# Reading a minibinder interface on a Sphingomonas flavin reductase family protein

The target is a flavin reductase family protein from an unclassified Sphingomonas, and the sequence used may be a single domain of it. The site is mostly a surface of strands, with neighboring loops and a helix at its edge. The binder is a 69-residue minibinder with three helices.

Target sequence: MTDIRSDFLQGMSLAASTVNIVTTDGPHGKAGVTVSAMTSVSADGARPVLLVCINQACSGAGPIIANGVFAVNVLRENQAAISDTFAGRLGERGEGRFDCAHWTRSETGVPMLADALVAFDCRLLDQQMIGTHHVLFGSVEAVQLSTPGKPLIYANRSYAVPAELGPDSVLAAGSRH

Starting binder: SDEDEEEGMKEVEELIKEAVKYFREGDLEGAAKTFRQIGEIAEGLSEASAEAVIQLLVQSFQEDFAQQQ

This is the structural model for those sequences.
Amino acid sequence: MTDIRSDFLQGMSLAASTVNIVTTDGPHGKAGVTVSAMTSVSADGARPVLLVCINQACSGAGPIIANGVFAVNVLRENQAAISDTFAGRLGERGEGRFDCAHWTRSETGVPMLADALVAFDCRLLDQQMIGTHHVLFGSVEAVQLSTPGKPLIYANRSYAVPAELGPDSVLAAGSRH
Amino acid sequence: SDEDEEEGMKEVEELIKEAVKYFREGDLEGAAKTFRQIGEIAEGLSEASAEAVIQLLVQSFQEDFAQQQ
Repeated sequence: MTDIRSDFLQGMSLAASTVNIVTTDGPHGKAGVTVSAMTSVSADGARPVLLVCINQACSGAGPIIANGVFAVNVLRENQAAISDTFAGRLGERGEGRFDCAHWTRSETGVPMLADALVAFDCRLLDQQMIGTHHVLFGSVEAVQLSTPGKPLIYANRSYAVPAELGPDSVLAAGSRH
Repeated sequence: SDEDEEEGMKEVEELIKEAVKYFREGDLEGAAKTFRQIGEIAEGLSEASAEAVIQLLVQSFQEDFAQQQ
């Protein structure tokens, strides 16, 4: 008999998410960290709002919060190596991790991944500790749109890419004569 | 205990619904108060349950945003 809590946690690991690099630079240093917990919160009001969640053990968490500015760089399907670098899996540390890619700078001086699928330039609105993670709400001050493409996905403890649904799904919905 | 853990998760689920409502209404003060309450409860949860709280929070905002489209 399986524990319902254990089944719930395993089920949640199957939920797909984009893979993102949260980056900052400022008085408290230059840093970046890979996160998968990111979502839109609101597009209404003066500025859109998003959230990201950063494990407190990540060395980038402190600088991101203290600088109060950060970018959310959504990775493309072919950028898993960037994800691994900023997750600490490839041995690079500190600012050296930025050598894995080409970066531009936002108006606030935050590193923006030049070839990201999309990058959001954010100002920190609020943060709260939940368990071992900082939940950061960011006001989206600018958006760097790039060429169309597919996001890098994380699901079932592995990298994945989206696949398009076939045209037959349209025929299943039709009943017009 | 497992019973205390389940009770904490149910309370967090209700607070997440409140947080979604506060953000939809533009009530950042209410949202911040609610997140403090979630954080206090999560201090008593296992690491696995705290990770589930994060995933539930993200999913709840994603679902809310999609419904407004």

All structures here are predictions, and every effect on binding is inferred by scoring those predicted interfaces, with nothing measured. Each candidate is made from, and compared with, the best design so far, called the working design.

## 1. E5V and A48Q

Q: Binder Glu5, in helix 1, makes no consistent contact with the target, and Ala48, in helix 3, only grazes target Arg5 and Leu9. What happens with valine and glutamine in their places?

A: The calculation disfavors the pair, and both edits are dropped. The complex cannot be modelled reliably. Glutamine may crowd the target helix, or valine may weaken helix 1, but the two effects cannot be separated.

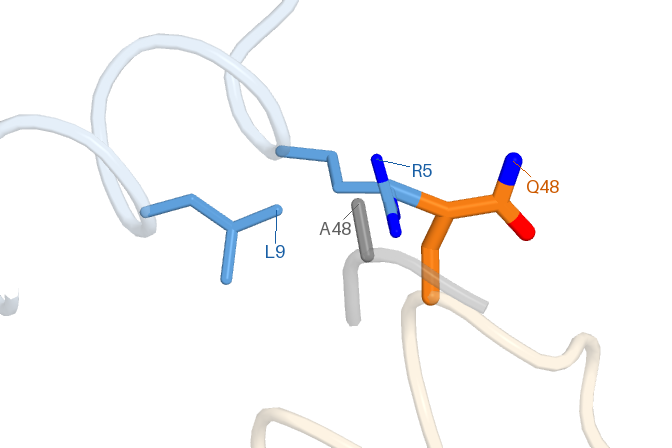
A48Q is shown near target Arg5 and Leu9, with the old side chain gray, the new one orange and target residues blue. Each close-up shows one of several predicted models, with close polar atoms joined by dashes; the text goes by what most predictions agree on, which may be fewer bonds.

## 2. F23S and I38S

Q: Binder Phe23, in helix 1, rests against target Val41 and Phe137, while Ile38, in helix 2, brushes target Ile130. How does serine fare at both positions?

A: This candidate is disfavored and set aside. No dependable binding arrangement emerges. Replacing bulky hydrophobic groups with small polar ones plausibly weakens the interface, the binder's own core, or both.

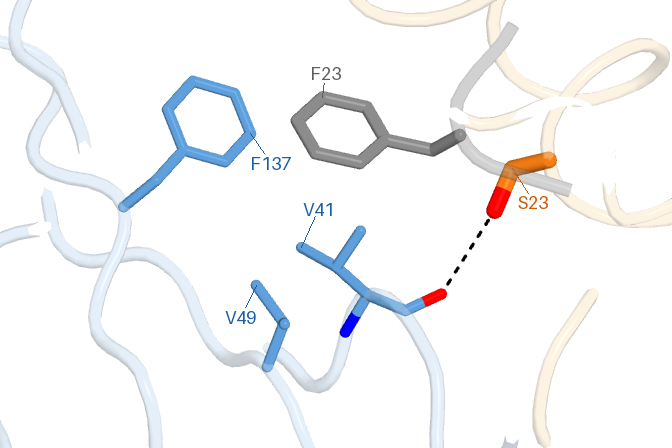
F23S is shown with target Val41, Val49 and Phe137.

## 3. R36K and L56M

Q: Binder Arg36, in helix 2, lightly contacts target Gln128, and Leu56, in helix 3, has no regular target partner. What do lysine and methionine bring?

A: The calculation strongly favors them, and both enter the working design. Lys36 still only skims Gln128, and Met56 finds no lasting partner. Binder Phe35 even loses its contact with target Ile130, as does binder Gln55 with target Met12. The contacts do not explain the gain, and neither edit can be credited alone.

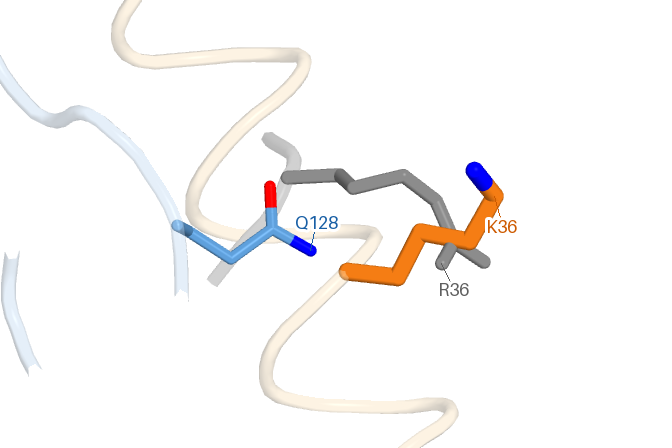
R36K is shown beside target Gln128.

## 4. V58L

Q: Binder Val58, in helix 3, lies against target Thr39. What follows when it lengthens to leucine?

A: The edit is favored and carried forward. Leu58 reaches target Ala37, Met38, Leu51 and Cys53 as well as Thr39. Binder Gln55 regains target Met12, though some packing elsewhere along helix 3 is lost. The longer side chain probably fills a largely nonpolar patch that valine cannot reach, and leucine also suits a helix better.

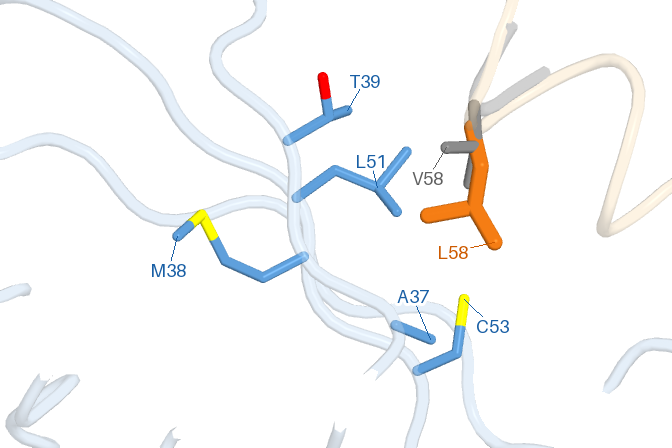
V58L is shown with target Ala37, Met38, Thr39, Leu51 and Cys53.

## 5. F35L

Q: Binder Phe35, in helix 2, covers target Asp126, Gln127, Gln128, Val135 and Phe137, and has a backbone hydrogen bond with Gln128. How does leucine compare?

A: It is heavily disfavored by the calculation, so Phe35 stays. Leu35 retains only the Phe137 contact, and the hydrogen bond disappears. Hydrophobicity alone seems insufficient here: the broad, flat ring probably spans the strands in a way leucine cannot.

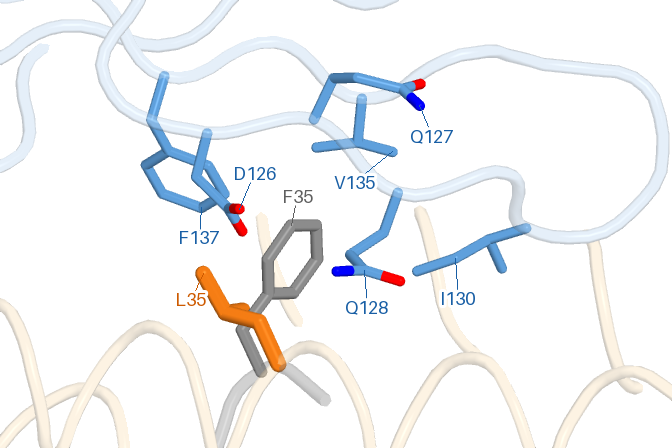
F35L is shown with target Asp126, Gln127, Gln128, Ile130, Val135 and Phe137.

## 6. R24D and Q59A

Q: Binder Arg24, in helix 1, sits just within reach of target Ser42 and Asp44, while Gln59, in helix 3, makes no persistent target contact. What is the effect of aspartate and alanine?

A: Together they are strongly disfavored, and neither is kept. The prediction cannot place the binder with confidence. Asp24 could be repelled by target Asp44, although a contribution from Q59A cannot be excluded.

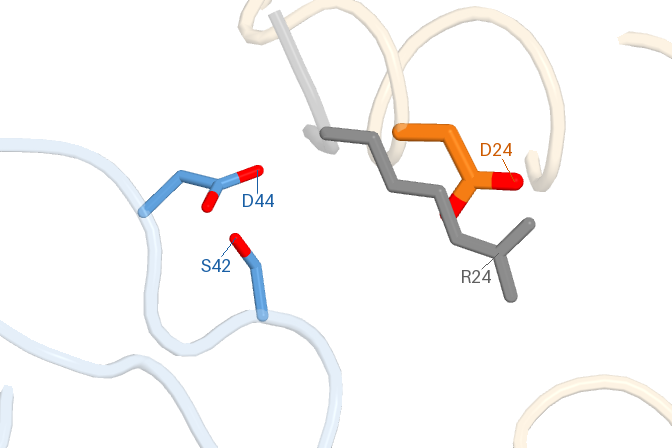
R24D is shown near target Ser42 and Asp44.

## 7. F23Y

Q: Binder Phe23 now nestles against target Val41, Val49 and Phe137. What does adding a hydroxyl to its ring do?

A: The calculation disfavors tyrosine, and the working design is unchanged. Tyr23 keeps those partners and adds a hydrogen bond to target Asp126. The new bond may fail to repay the cost of stripping water from a hydroxyl beside a nonpolar patch.

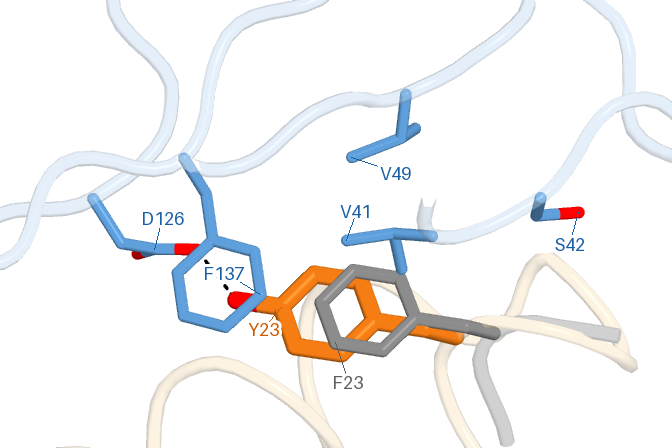
F23Y is shown with target Val41, Ser42, Val49, Asp126 and Phe137.

## 8. Q55E

Q: Binder Gln55, in helix 3, leans on Phe8 and Met12 of the target helix. How does the similarly shaped glutamate fare?

A: It is disfavored by a wide margin and discarded. Glu55 touches the same residues, so the contacts alone give no explanation. A likely cause is the charge, which is costlier than a neutral amide to hold against hydrophobic side chains.

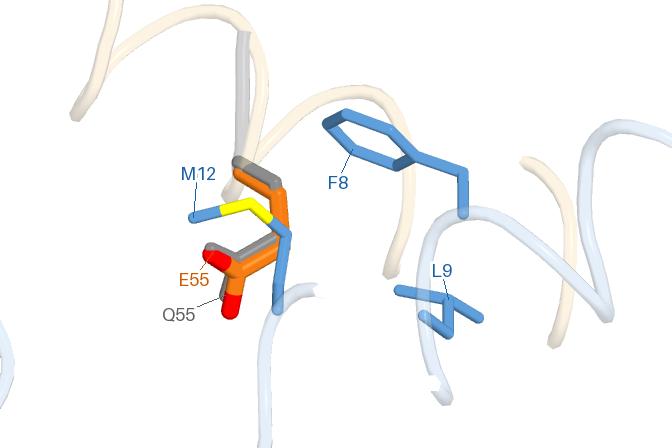
Q55E is shown with target Phe8, Leu9 and Met12.

## 9. A32S

Q: Binder Ala32, in helix 2, makes only glancing contact with target Asp126. What changes with serine?

A: Serine is favored by the calculation and joins the working design. Ser32 forms a hydrogen bond with Asp126. Its hydroxyl appears to give the acidic residue a partner while adding very little bulk.

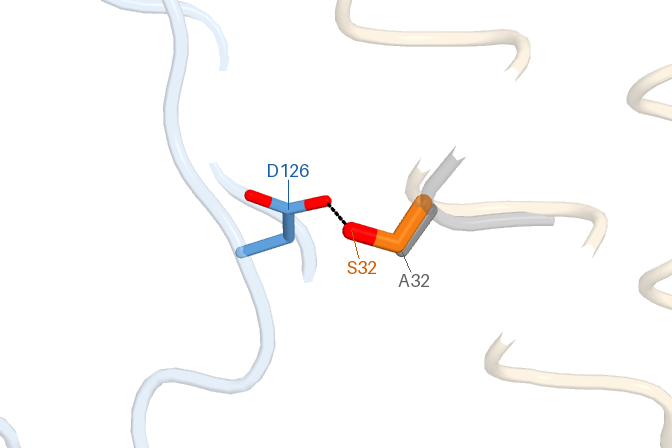
A32S is shown beside target Asp126.

## 10. F35R and E51D

Q: Binder Phe35 spans target Asp126 to Gln128, along with Val135 and Phe137. Binder Glu51, in helix 3, grazes target Leu9, Thr132 and His133. What comes of arginine and aspartate here?

A: The calculation weighs heavily against this pair, which is dropped. It yields no trustworthy model of the complex. Losing the ring is a plausible cause, given the F35L result, but the shorter acid at position 51 may also matter.

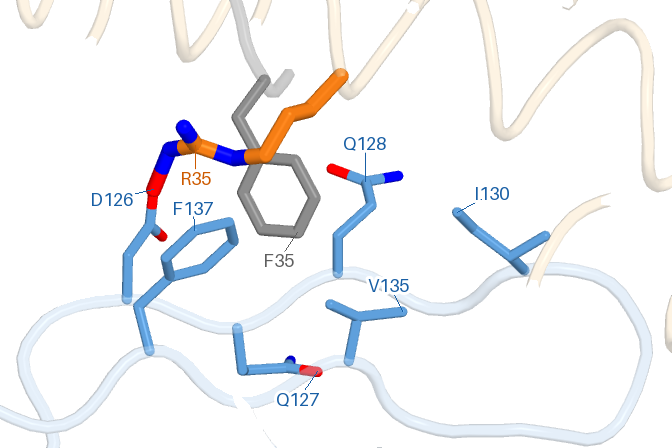
F35R is shown with target Asp126, Gln127, Gln128, Ile130, Val135 and Phe137.

## 11. E47R

Q: Binder Glu47, in helix 3, brushes target Thr132. What does reversing its charge do?

A: The reversal is disfavored, so glutamate remains. Arg47 makes the same faint contact, but farther along the helix, binder Phe61 loses target Leu51 and binder Phe65 loses target Ser40 and Ser42. The helix may shift, perhaps because the new positive charge lies near target Arg5.

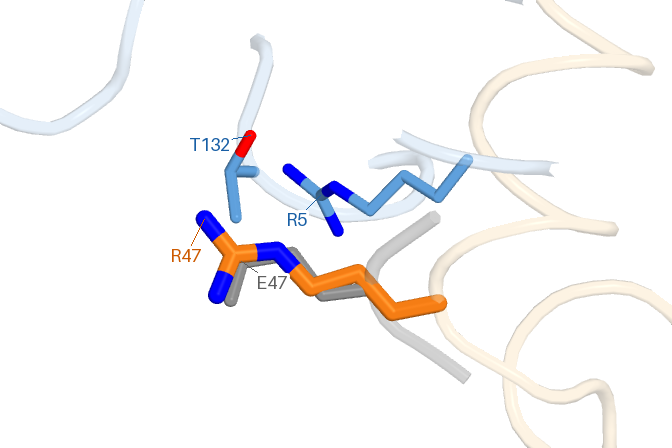
E47R is shown with target Arg5 and Thr132.

## 12. F65L

Q: Binder Phe65, late in helix 3, lies across target Ser40, Ser42 and Ala43. How does leucine do in its place?

A: Leucine is sharply disfavored and is not retained. It manages only a slight contact with Ser40. These small target residues probably form a shallow surface that a flat ring covers better than a branched chain.

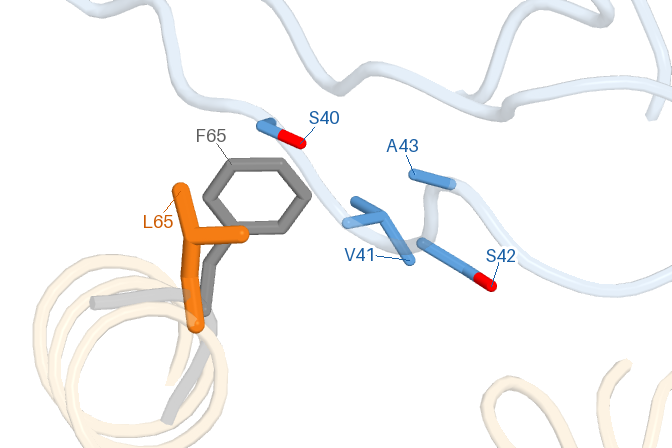
F65L is shown with target Ser40, Val41, Ser42 and Ala43.

## 13. A48S

Q: In the working design, binder Ala48 has no stable contact with the target. What happens if it becomes serine?

A: The calculation is essentially indifferent, and Ala48 stays. Ser48 also finds no partner, although binder Leu58 picks up target Cys53 in this model. A small side chain here seems to matter little to the interface.

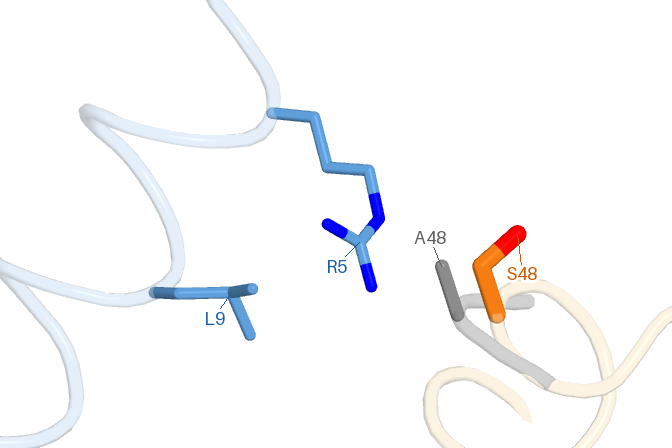
A48S is shown near target Arg5 and Leu9.

## 14. S32E

Q: Binder Ser32 is hydrogen-bonded to target Asp126. What does glutamate do at this position?

A: It is strongly disfavored, and serine is kept. Glu32 brings a negative charge close to Asp126, and binder Phe65 loses target Ser40, Ser42 and Ala43. Repulsion probably displaces the binder. Target Arg5 gains a salt bridge with binder Glu6 and contact with binder Met9, but these evidently do not compensate.

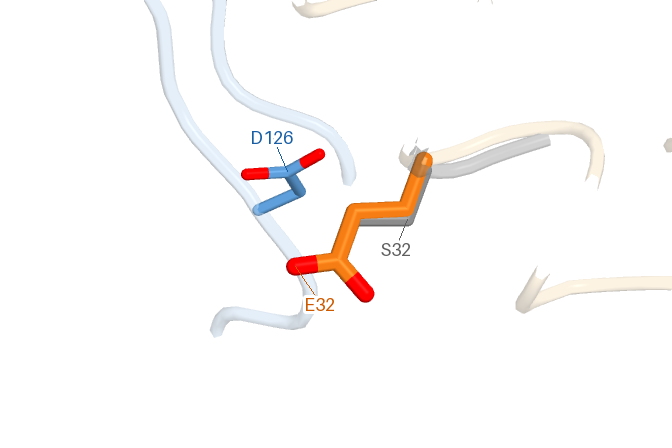
S32E is shown beside target Asp126.

## 15. F23Y with Ser32 present

Q: Binder Phe23 still meets target Val41, Val49 and Phe137. How does tyrosine fare now that the working design includes Ser32?

A: Again the calculation disfavors it, and Phe23 stays. Tyr23 keeps the ring's contacts but makes no hydrogen bond to Asp126. Binder Leu58 gains target Cys53, while binder Phe65 loses target Ser40, Ser42 and Ala43. Accommodating the hydroxyl may disturb how the binder sits.

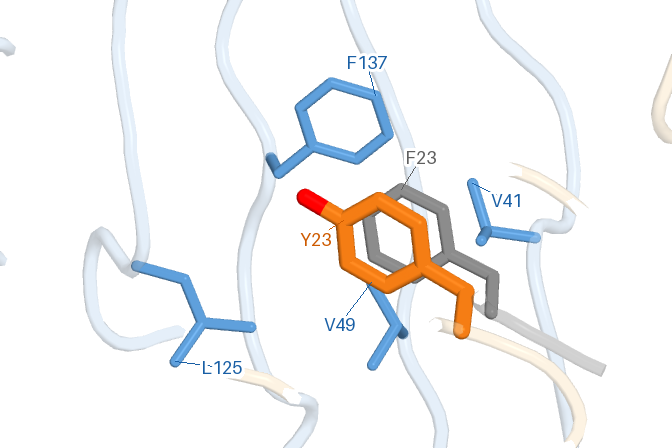
F23Y is shown with target Val41, Val49, Leu125 and Phe137.

## 16. E51N and Q68R

Q: Binder Glu51 skims target Leu9, Thr132 and His133, and Gln68, at the end of helix 3, has no settled partner. What do asparagine and arginine offer?

A: The pair is favored, and both edits are adopted. Asn51 hydrogen-bonds to target Thr132, including its backbone, and Arg68 forms a salt bridge with target Asp44. Binder Phe35 regains target Ile130 and its backbone bond with Gln128, and binder Leu58 meets target Cys53. Binder Gln55 and Phe61 lose target Met12 and Leu51, respectively. The new polar links may secure helix 3 to the target's loops, though each edit's share is unknown.

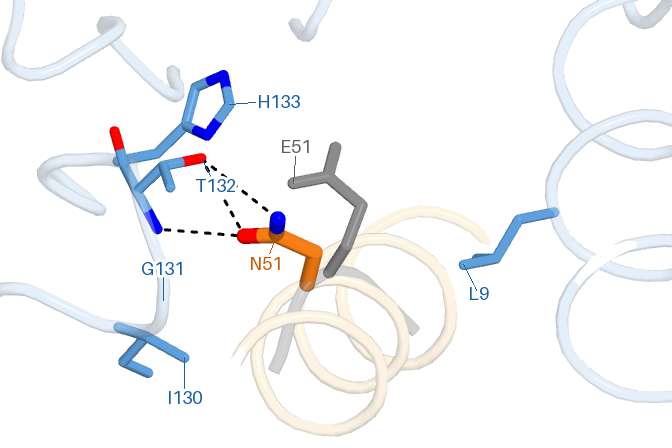
E51N is shown with target Leu9, Ile130, Gly131, Thr132 and His133.

## 17. F23Y with Asn51 and Arg68 present

Q: Binder Phe23 remains against target Val41, Val49 and Phe137. What does tyrosine do in this working design?

A: It is neither favored nor disfavored, and phenylalanine is retained. Tyr23 has the same partners, while binder Gln55 and Leu58 gain target Met12 and Met38, respectively. The hydroxyl seems to bring no net benefit in any setting tried, with a cost that depends on the rest of the binder.

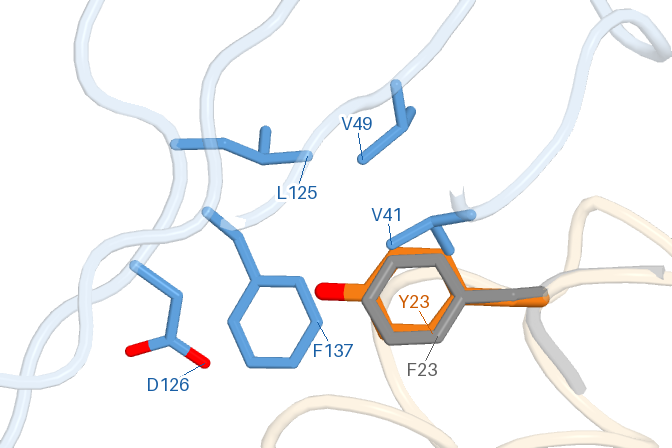
F23Y is shown with target Val41, Val49, Leu125, Asp126 and Phe137.

## The resulting design

Candidate 16 is the best overall, carrying A32S, R36K, E51N, L56M, V58L and Q68R. The calculation strongly favors it over the start and models its interface with confidence.

Final binder: SDEDEEEGMKEVEELIKEAVKYFREGDLEGASKTFKQIGEIAEGLSEASANAVIQMLLQSFQEDFAQRQ

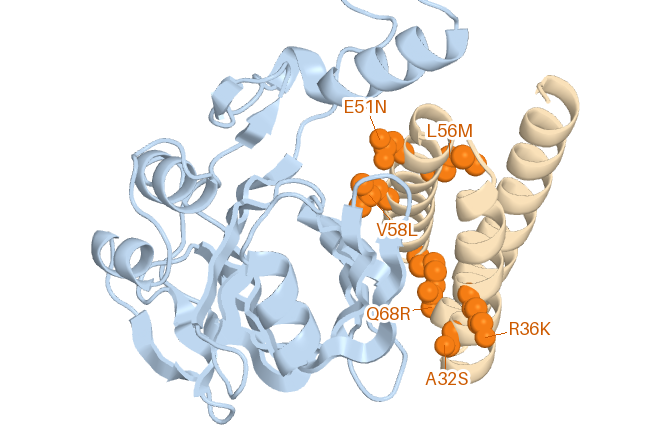
The whole final complex is shown with the target pale blue, the binder pale orange and side chains that differ from the start as orange spheres.

## What this target wants

The predictions favor broad hydrophobic coverage of the strands. Binder Phe35 spans the surface around target Gln128, Val135 and Phe137, Phe65 covers target Ser40, Ser42 and Ala43, and Phe23 meets target Val41, Val49 and Phe137. Position 58 prefers leucine to valine near target Thr39 and Leu51. Binder Val53, Ile54 and Phe61 add packing, though none was varied.

Around this patch, the predictions favor matched polar partners: binder Ser32 for target Asp126 and, tested only together, Asn51 for target Thr132 and Arg68 for target Asp44. Lys36 and Met56 are also favored as a pair, for reasons the contacts leave unclear.

The predictions argue against leucine at binder positions 35 and 65, glutamate at 32 and 55, and arginine at 47. An acid at 24, near target Asp44, is suspect, and tyrosine at 23 is at best neutral.